Side-chain swaps in an antibody against a helix-turn-helix protein

Our target is an HTH cro/C1-type domain-containing protein from Bacillota: MKNLIREKRKELKLSQEELANTAGVTRQTINAIENEKYDPSLKLAFQLAAILHIRVDQLFIFGDERDDQY

Our starting binder is an antibody Fv: VH: EVQLVQSGAEVKKPGESLKISCKGSGYDFTTHDIGWVRQMPGKGLEWMGMIYTLSGKTYYSEKFKVQVTISADKSISTAYLQWSSLKASDTAMYYCARDSDSSDFVYEYWGQGTLVTVSS VL: DIVMTQTPLSLSVTPGQPASISCRSSQSLLHSGGITYLHWYLQKPGQSPQLLIYEASNRASGVPDRFSGSGSGTDFTLKISRVEAEDVGVYYCMQSAVNSYTFGQGTKVEIK

Predicted complex (target, then binder):
């Protein structure tokens, strides 16, 4: 799933490690989500959105590229 | 492997427009940003700005923010640097660069550069 | 903007001898998370810049261990323990501590 996590955390000068620590996950989990290798749980998605000061439906991009898949 | 391939050298006259390109390959173009760096003849490196390739959001050095436009077309994995009206002082080498896999705040992958020559 | 000042601007070195390049920033490059956003690049003659050191002291992939970075706050040093012919070029420090990145003026390293 395409997402703005990398952009939004870089605007806040947060490394993957710093974001992961705040969200209670591993850096590898953040990296996998950023590279579209892993979709977060709904709870994790809302946590990331809150940390990054953005609505979850603006942080994650779903639809146009994958209308028939999700 | 990650590659950034830039458009070829340009010879222009003052007042002409120009758009140069930087095509990324070997990675998902929308998962990394692209920065632009100027090097005037015989001079050092100057950061011009960058683009987040997924959203299209741009950041400019104060020096360059009214002089150039940075854009991208994610459907063809290509970033652009554009002038509406070139000046002789725009004569320089222009590099595009992508951030490191090890650190988001440093450029590791660089294009070969595009030489722009603006003369009357 | 953060001003980056390199010294010396030019350096002639006998092969096998050490070299040291200084970079000073107009304000601290330490981020609240403990990361120092100071990086070193080498531009060999006729080539694009290449990353040597990131975050003050980490060598980039494929960079020989004769290159080392040190320093903190506003004062940083790049050291080459034994200069080789392939090390010729211009060395730049760069800060990314704020959104407007800046480079030092460059240090030209030549072999004598």
């Amino acid at each position: 799933m395409k997402n703005l996590i990398r952009e939004k955390r870089k605007e806040l000068k947060l490394s993957q490690e710093e974001l992961a620590n705040t969200a209670g996950v591993t850096r590898q989990t953040i990296n996998a989500i950023e590279n579209e290798k892993y979709d977060p749980s709904l709870k994790l998605a809302f946590q990331l959105a809150a940390i990054l000061h953005i609505r979850v439906d603006q942080l994650f991009i779903f639809g146009d590229e994958r209308d028939d898949q999700y | 492997e990650v590659q950034l391939v830039q458009s070829g050298a340009e010879v222009k006259k003052p007042g002409e427009s120009l758009k140069i390109s930087c095509k990324g390959s070997g990675y998902d173009f929308t998962t990394h940003d692209i920065g632009w760096v100027r090097q005037m003849p015989g001079k050092g490196l100057e950061w011009m700005g960058m683009i987040y390739t997924l959203s299209g959001k741009t950041y400019y050095s104060e020096k360059f923010k009214v002089q150039v436009t940075i854009s991208a077309d994610k459907s063809i994995s290509t970033a652009y640097l554009q002038w509406s009206s070139l000046k002789a002082s725009d004569t320089a080498m222009y590099y595009c660069a992508r951030d490191s896999d090890s650190s988001d705040f440093v450029y590791e992958y660089w294009g070969q550069g595009t030489l722009v020559t603006v003369s009357s | 903007d953060i001003v980056m000042t390199q010294t010396p601007l030019s350096l002639s070195v006998t092969p096998g001898q050490p070299a040291s390049i200084s970079c000073r920033s107009s304000q601290s490059l330490l981020h609240s998370g403990g990361i120092t956003y100071l990086h070193w690049y080498l531009q060999k003659p006729g080539q694009s810049p290449q990353l040597l050191i990131y975050e003050a002291s980490n060598r980039a992939s494929g960079v020989p261990d004769r290159f080392s970075g040190s320093g903190s706050g506003t004062d940083f040093t790049l050291k080459i323990s034994r200069v080789e012919a392939e090390d010729v070029g211009v060395y730049y420090c760069m800060q990314s501590a704020v959104n407007s990145y800046t480079f030092g003026q460059g240090t030209k390293v030549e072999i004598k």

The site centres on a charged helical stretch of the target, Arg6 to Glu11, with loop residues such as Leu4, Lys13 and Glu36 around it. Antibody residues always carry VH or VL and are numbered sequentially along each chain; unlabelled residues are the target's. All structures and binding changes here are computed, and none has been checked by experiment. We compare each variant with the template, the best design so far.

We begin with glutamine in place of VL His31 and arginine in place of VL Gly33. Predicted binding is essentially unchanged. The arginine makes a salt bridge with Glu18, but the glutamine gives up histidine's packing and hydrogen bond at Lys13, so gain and loss may cancel.

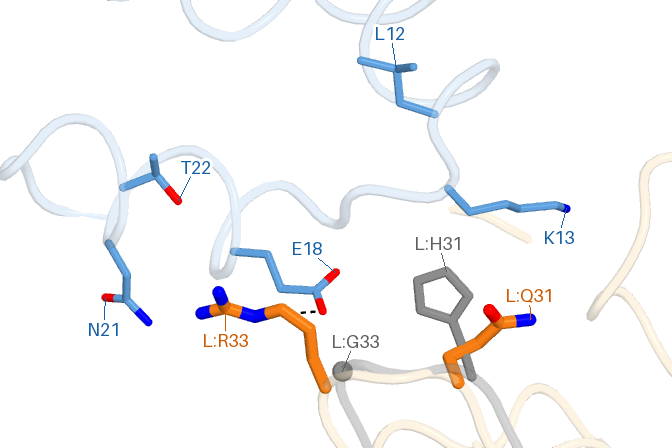
Glutamine for VL His31 and arginine for VL Gly33 near Lys13 and Glu18, with old side chains gray, new ones orange and target residues blue. In every panel, a dashed line is a polar contact in that particular model; the text counts only contacts that most of the models share.

Glutamate in place of VH Asp33, with leucine in place of VL Ala97, also leaves predicted binding about level. The aspartate pairs with both Arg6 and Lys10, the longer glutamate only with Lys10. A new hydrogen bond from the leucine's backbone to Lys13 may compensate. We keep the starting template.

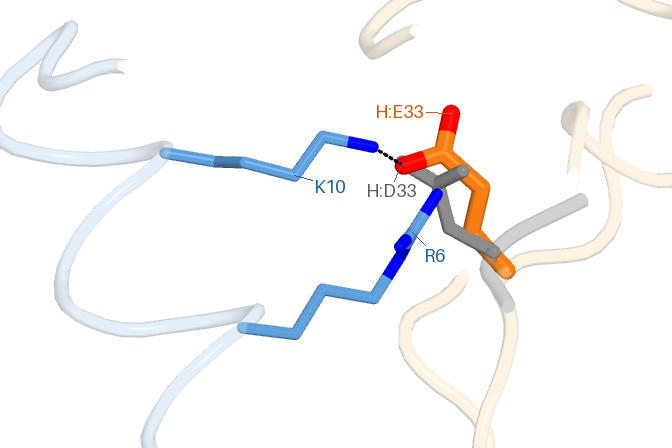
Glutamate for VH Asp33, beside Arg6 and Lys10.

Arginine in place of VH Tyr52 and aspartate in place of VL Tyr37 are predicted to impair binding severely. VH Tyr52 lies against Glu7 and Lys10, while VL Tyr37 only grazes Lys13. The variant has no reliable bound structure, so we cannot inspect its contacts.

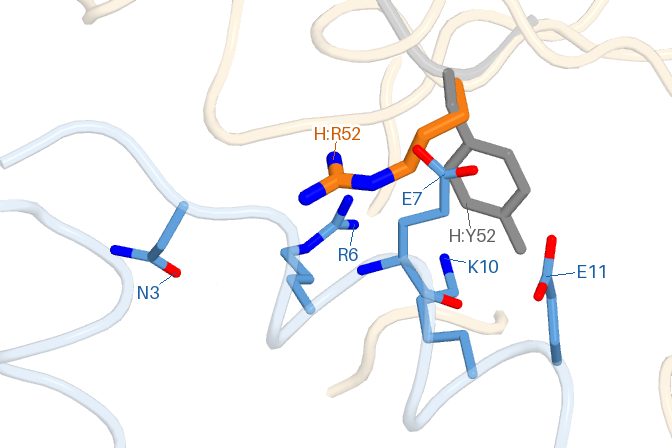
Arginine for VH Tyr52, near Glu7 and Lys10.

Next comes lysine in place of VH Thr31, which is predicted to improve binding. The backbone hydrogen bond to Arg6 survives, and the longer side chain now lies along Asn35 and Glu36, forming a salt bridge with the latter. That likely outweighs a lost hydrogen bond between VH Thr30 and Lys2. This becomes the template.

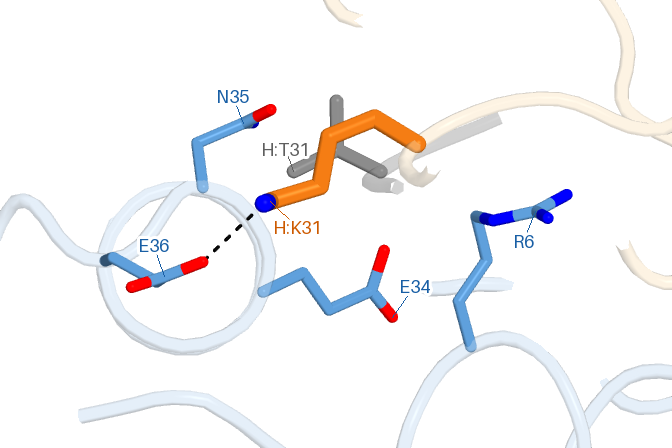
Lysine for VH Thr31, with Arg6, Asn35 and Glu36.

Asparagine in place of VH Leu54, together with tryptophan in place of VL Val98, is predicted to impair binding. Hydrogen bonds appear to Asn3 and Lys13, but leucine's hydrophobic contact with Leu4 disappears. That nonpolar contact may be worth more, although either swap could be responsible.

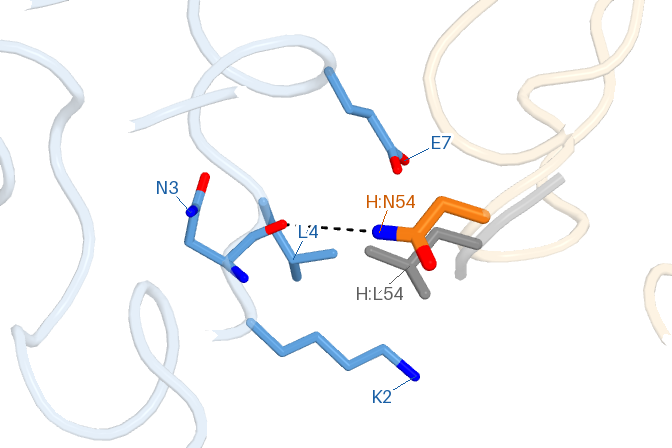
Asparagine for VH Leu54, near Asn3 and Leu4.

With glycine in place of VH Tyr52 and lysine in place of VH Leu54, predicted binding falls sharply. In the template, the tyrosine covers Glu7, Lys10 and Glu11, and the leucine meets Leu4. No trustworthy complex emerges, perhaps because both packing surfaces change at once.

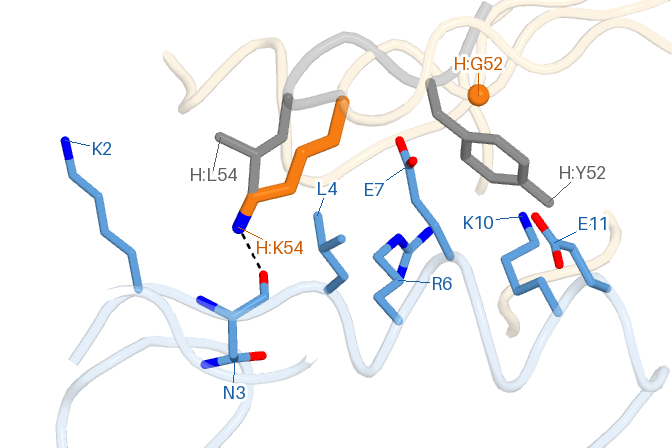
Glycine for VH Tyr52 and lysine for VH Leu54, with Leu4, Glu7 and Lys10.

Leucine in place of VH Tyr52 plus asparagine in place of VH Phe105 is predicted to impair binding greatly. Both original rings rest on Lys10, and the phenylalanine also on Lys13. The variant cannot be placed with confidence; plausibly those long lysine side chains lose their aromatic cover.

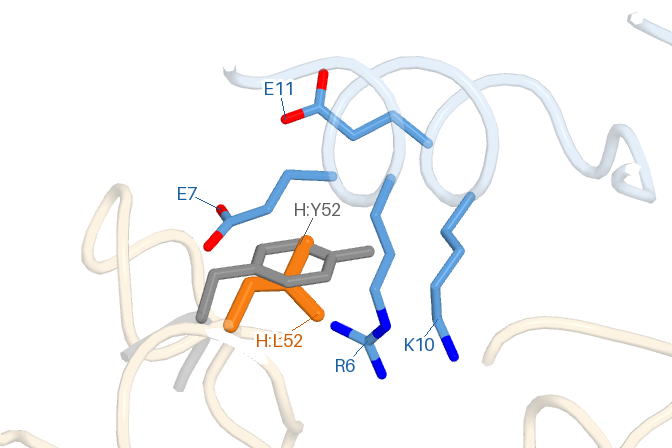
Leucine for VH Tyr52, near Glu7, Lys10 and Glu11.

Now take asparagine in place of both VH Tyr52 and VL Gly33. The predicted impairment is again large. The swaps remove the ring and alter a residue whose backbone hydrogen-bonds to Glu18, and the resulting arrangement is too uncertain to interpret.

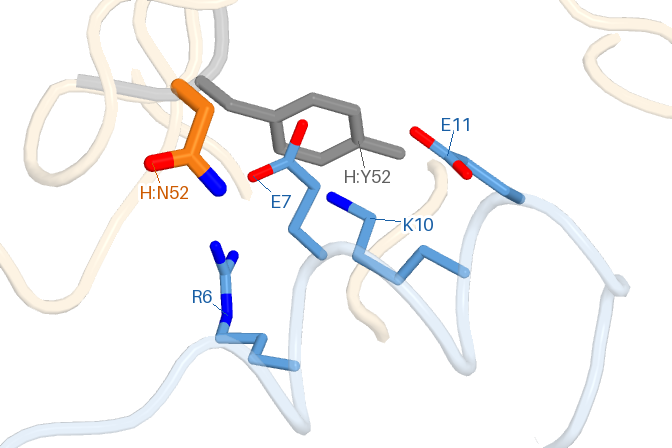
Asparagine for VH Tyr52, near Glu7, Lys10 and Glu11.

Histidine in place of VL Tyr37 and threonine in place of VL Ser96 are predicted to improve binding. The histidine settles against Lys13, which the tyrosine hardly reached, and the threonine keeps serine's backbone hydrogen bond to it. VL Asn99 and VH Leu54 also gain hydrogen bonds, to Glu11 and Glu7 respectively. A closer fit around Lys13 may be the reason, and both swaps join the template.

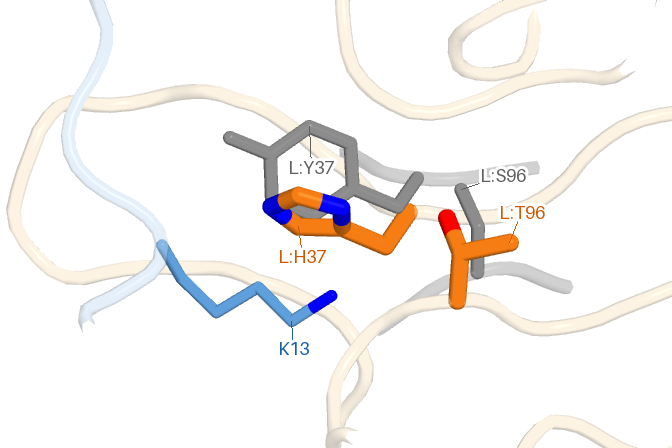
Histidine for VL Tyr37 and threonine for VL Ser96, around Lys13.

A variant with valine in place of VH Lys31 and serine in place of VH Asp101 is predicted to impair binding. Valine still contacts Arg6 and Asn35 but has no charge to offer Glu36. Since neither residue at VH 101 holds a steady contact, the missing salt bridge is the likelier cause.

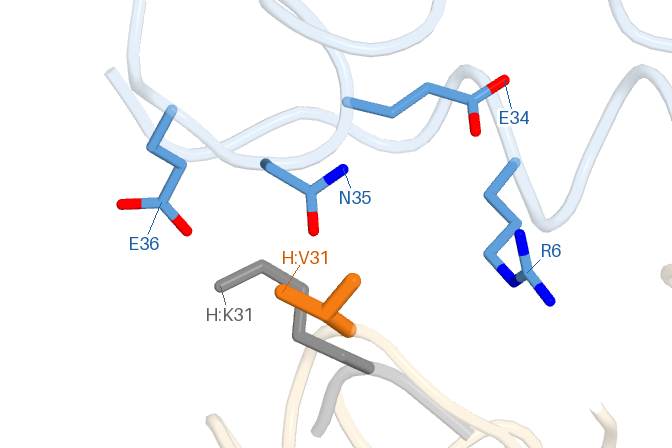
Valine for VH Lys31, with Arg6, Asn35 and Glu36.

Serine in place of VH Lys31, with lysine in place of VH Ser55, is predicted to impair binding heavily. One swap removes Glu36's charged partner; the other puts a long side chain where a small one hydrogen-bonds to Glu7. Without a dependable structure, crowding there is only a guess.

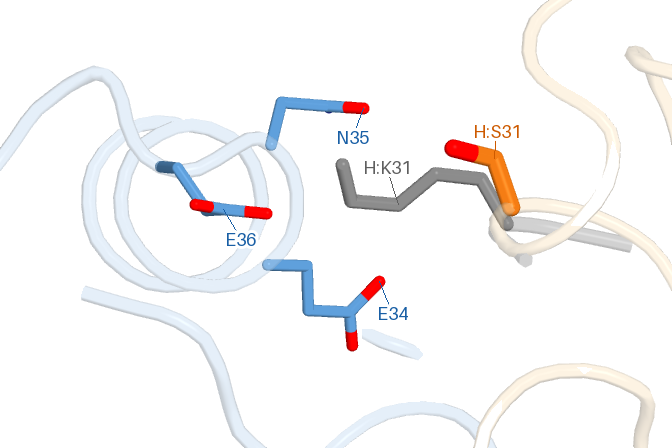
Serine for VH Lys31, near Asn35 and Glu36.

Alanine in place of VH Val106 and serine in place of VL Gly34 are predicted to improve binding. The contacts say little about why: VH 106 has no lasting target contact before or after, and the serine merely brushes Glu18. Neighbouring VL Ile35 now rests on Ser15, so the effect may be indirect. We carry both swaps forward.

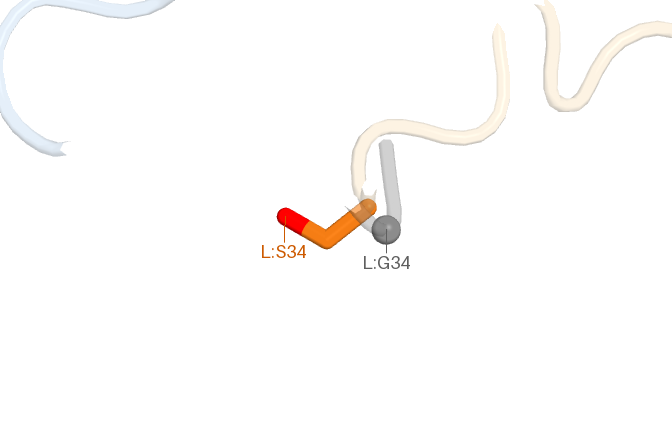
Serine for VL Gly34, with no target residue close enough to show.

Leucine in place of VH Tyr52, this time alone, is predicted to impair binding severely. Leucine still touches Glu7 and Glu11 but misses Lys10. Hydrophobic character apparently cannot substitute for the broad, flat ring.

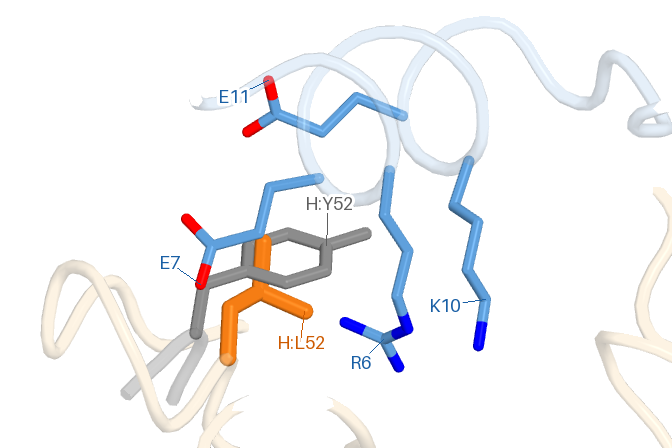
Leucine for VH Tyr52, with Arg6, Glu7, Lys10 and Glu11.

Aspartate in place of VL Asn99 is predicted to impair binding. The asparagine hydrogen-bonds to Lys13 and the backbone of Glu11, whereas aspartate scarcely meets either. A negative charge might look attractive beside a lysine, but the carboxylate cannot donate a hydrogen bond to a backbone carbonyl, which may explain the loss.

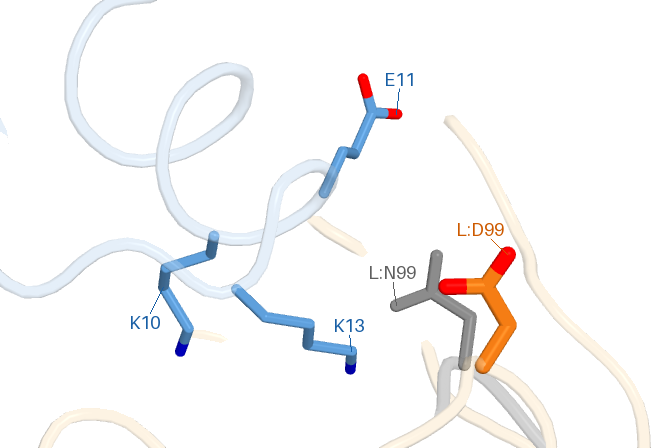
Aspartate for VL Asn99, near Glu11 and Lys13.

For phenylalanine in place of VH His32 and asparagine in place of VH Tyr52, the prediction is a large impairment. Either residue at VH 32 only skims Arg6. The asparagine hydrogen-bonds to Glu7 but no longer covers Lys10 and Glu11, probably the costlier change.

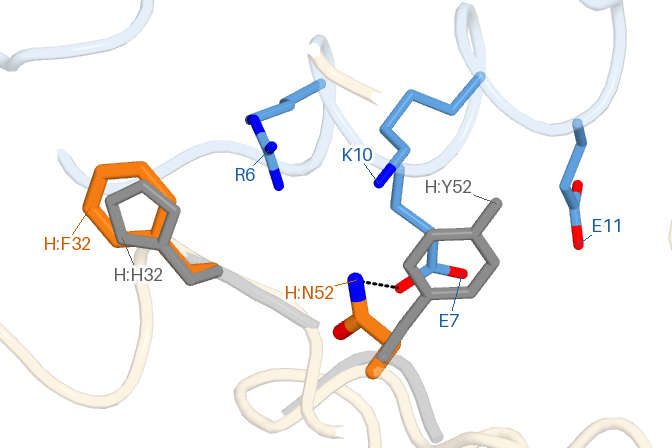
Phenylalanine for VH His32 and asparagine for VH Tyr52, with Arg6, Glu7 and Lys10.

Glutamate in place of VH Asp99 and proline in place of VL Gly33 make little difference to predicted binding. The glutamate preserves the salt bridges to Arg6 and Lys10, and the proline, like the glycine, hardly engages Glu18. The template stays.

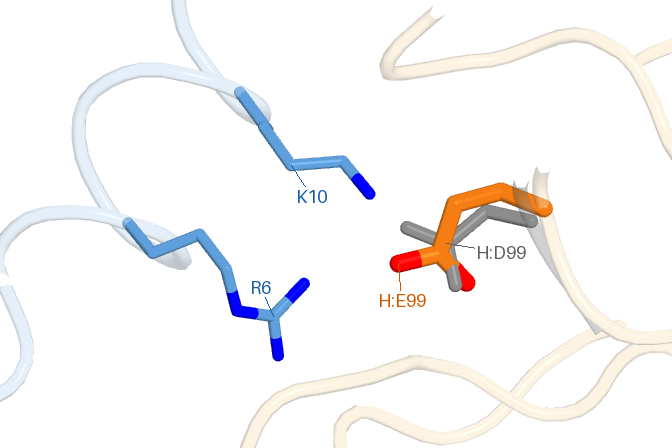
Glutamate for VH Asp99, beside Arg6 and Lys10.

Threonine in place of VH Tyr52 is predicted to impair binding greatly. It hydrogen-bonds to Glu7 but loses Lys10 and Glu11, and VH Lys57 and VH Tyr59 stop packing against Glu11 too. The ring thus seems to support its neighbours' contacts as well as its own.

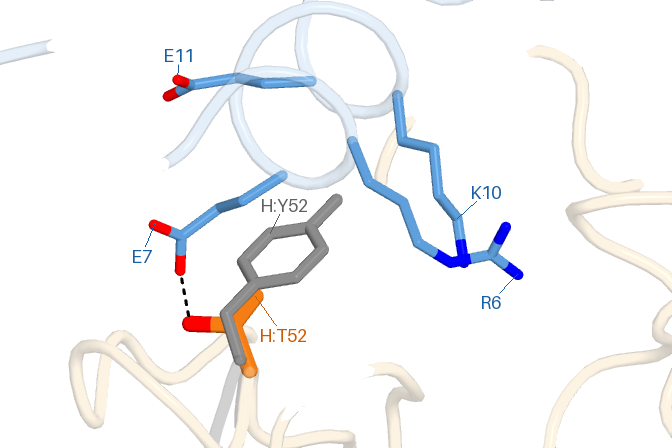
Threonine for VH Tyr52, near Glu7, Lys10 and Glu11.

The best design overall carries VH Lys31, VH Ala106, VL Ser34, VL His37 and VL Thr96. Its interface is modelled with confidence, and it is predicted to bind far better than the start.

Its sequence is: VH: EVQLVQSGAEVKKPGESLKISCKGSGYDFTKHDIGWVRQMPGKGLEWMGMIYTLSGKTYYSEKFKVQVTISADKSISTAYLQWSSLKASDTAMYYCARDSDSSDFAYEYWGQGTLVTVSS VL: DIVMTQTPLSLSVTPGQPASISCRSSQSLLHSGSITHLHWYLQKPGQSPQLLIYEASNRASGVPDRFSGSGSGTDFTLKISRVEAEDVGVYYCMQTAVNSYTFGQGTKVEIK

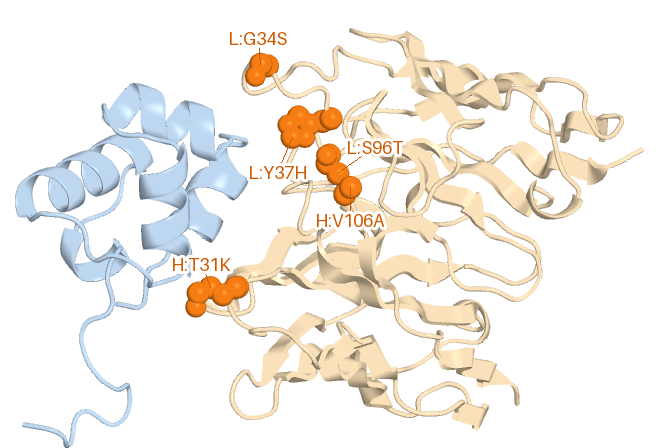
The final complex, with the target pale blue, the binder pale orange and changed side chains as orange spheres.

So what does this target want? Above all, the predictions favor tyrosine at VH 52, spread across Glu7, Lys10 and Glu11; every variant lacking it fares far worse. They favor a long positive side chain at VH 31 for Glu36, and an amide at VL 99 for Lys13 and the Glu11 backbone.

The favored design also keeps acids at VH 33, VH 99 and VH 104 facing Arg6, Arg9 and Lys10, with glutamate apparently tolerated at the first two. It surrounds Lys13 with the rings of VH Phe105, VL His31 and VL His37, and offers hydrophobic VH Leu54 to Leu4 and small, polar VH Ser55 to Glu7, though none of these is tested alone. The predictions argue against trading broad packing for a lone hydrogen bond, and against adding a complementary charge at the cost of a hydrogen-bond donor.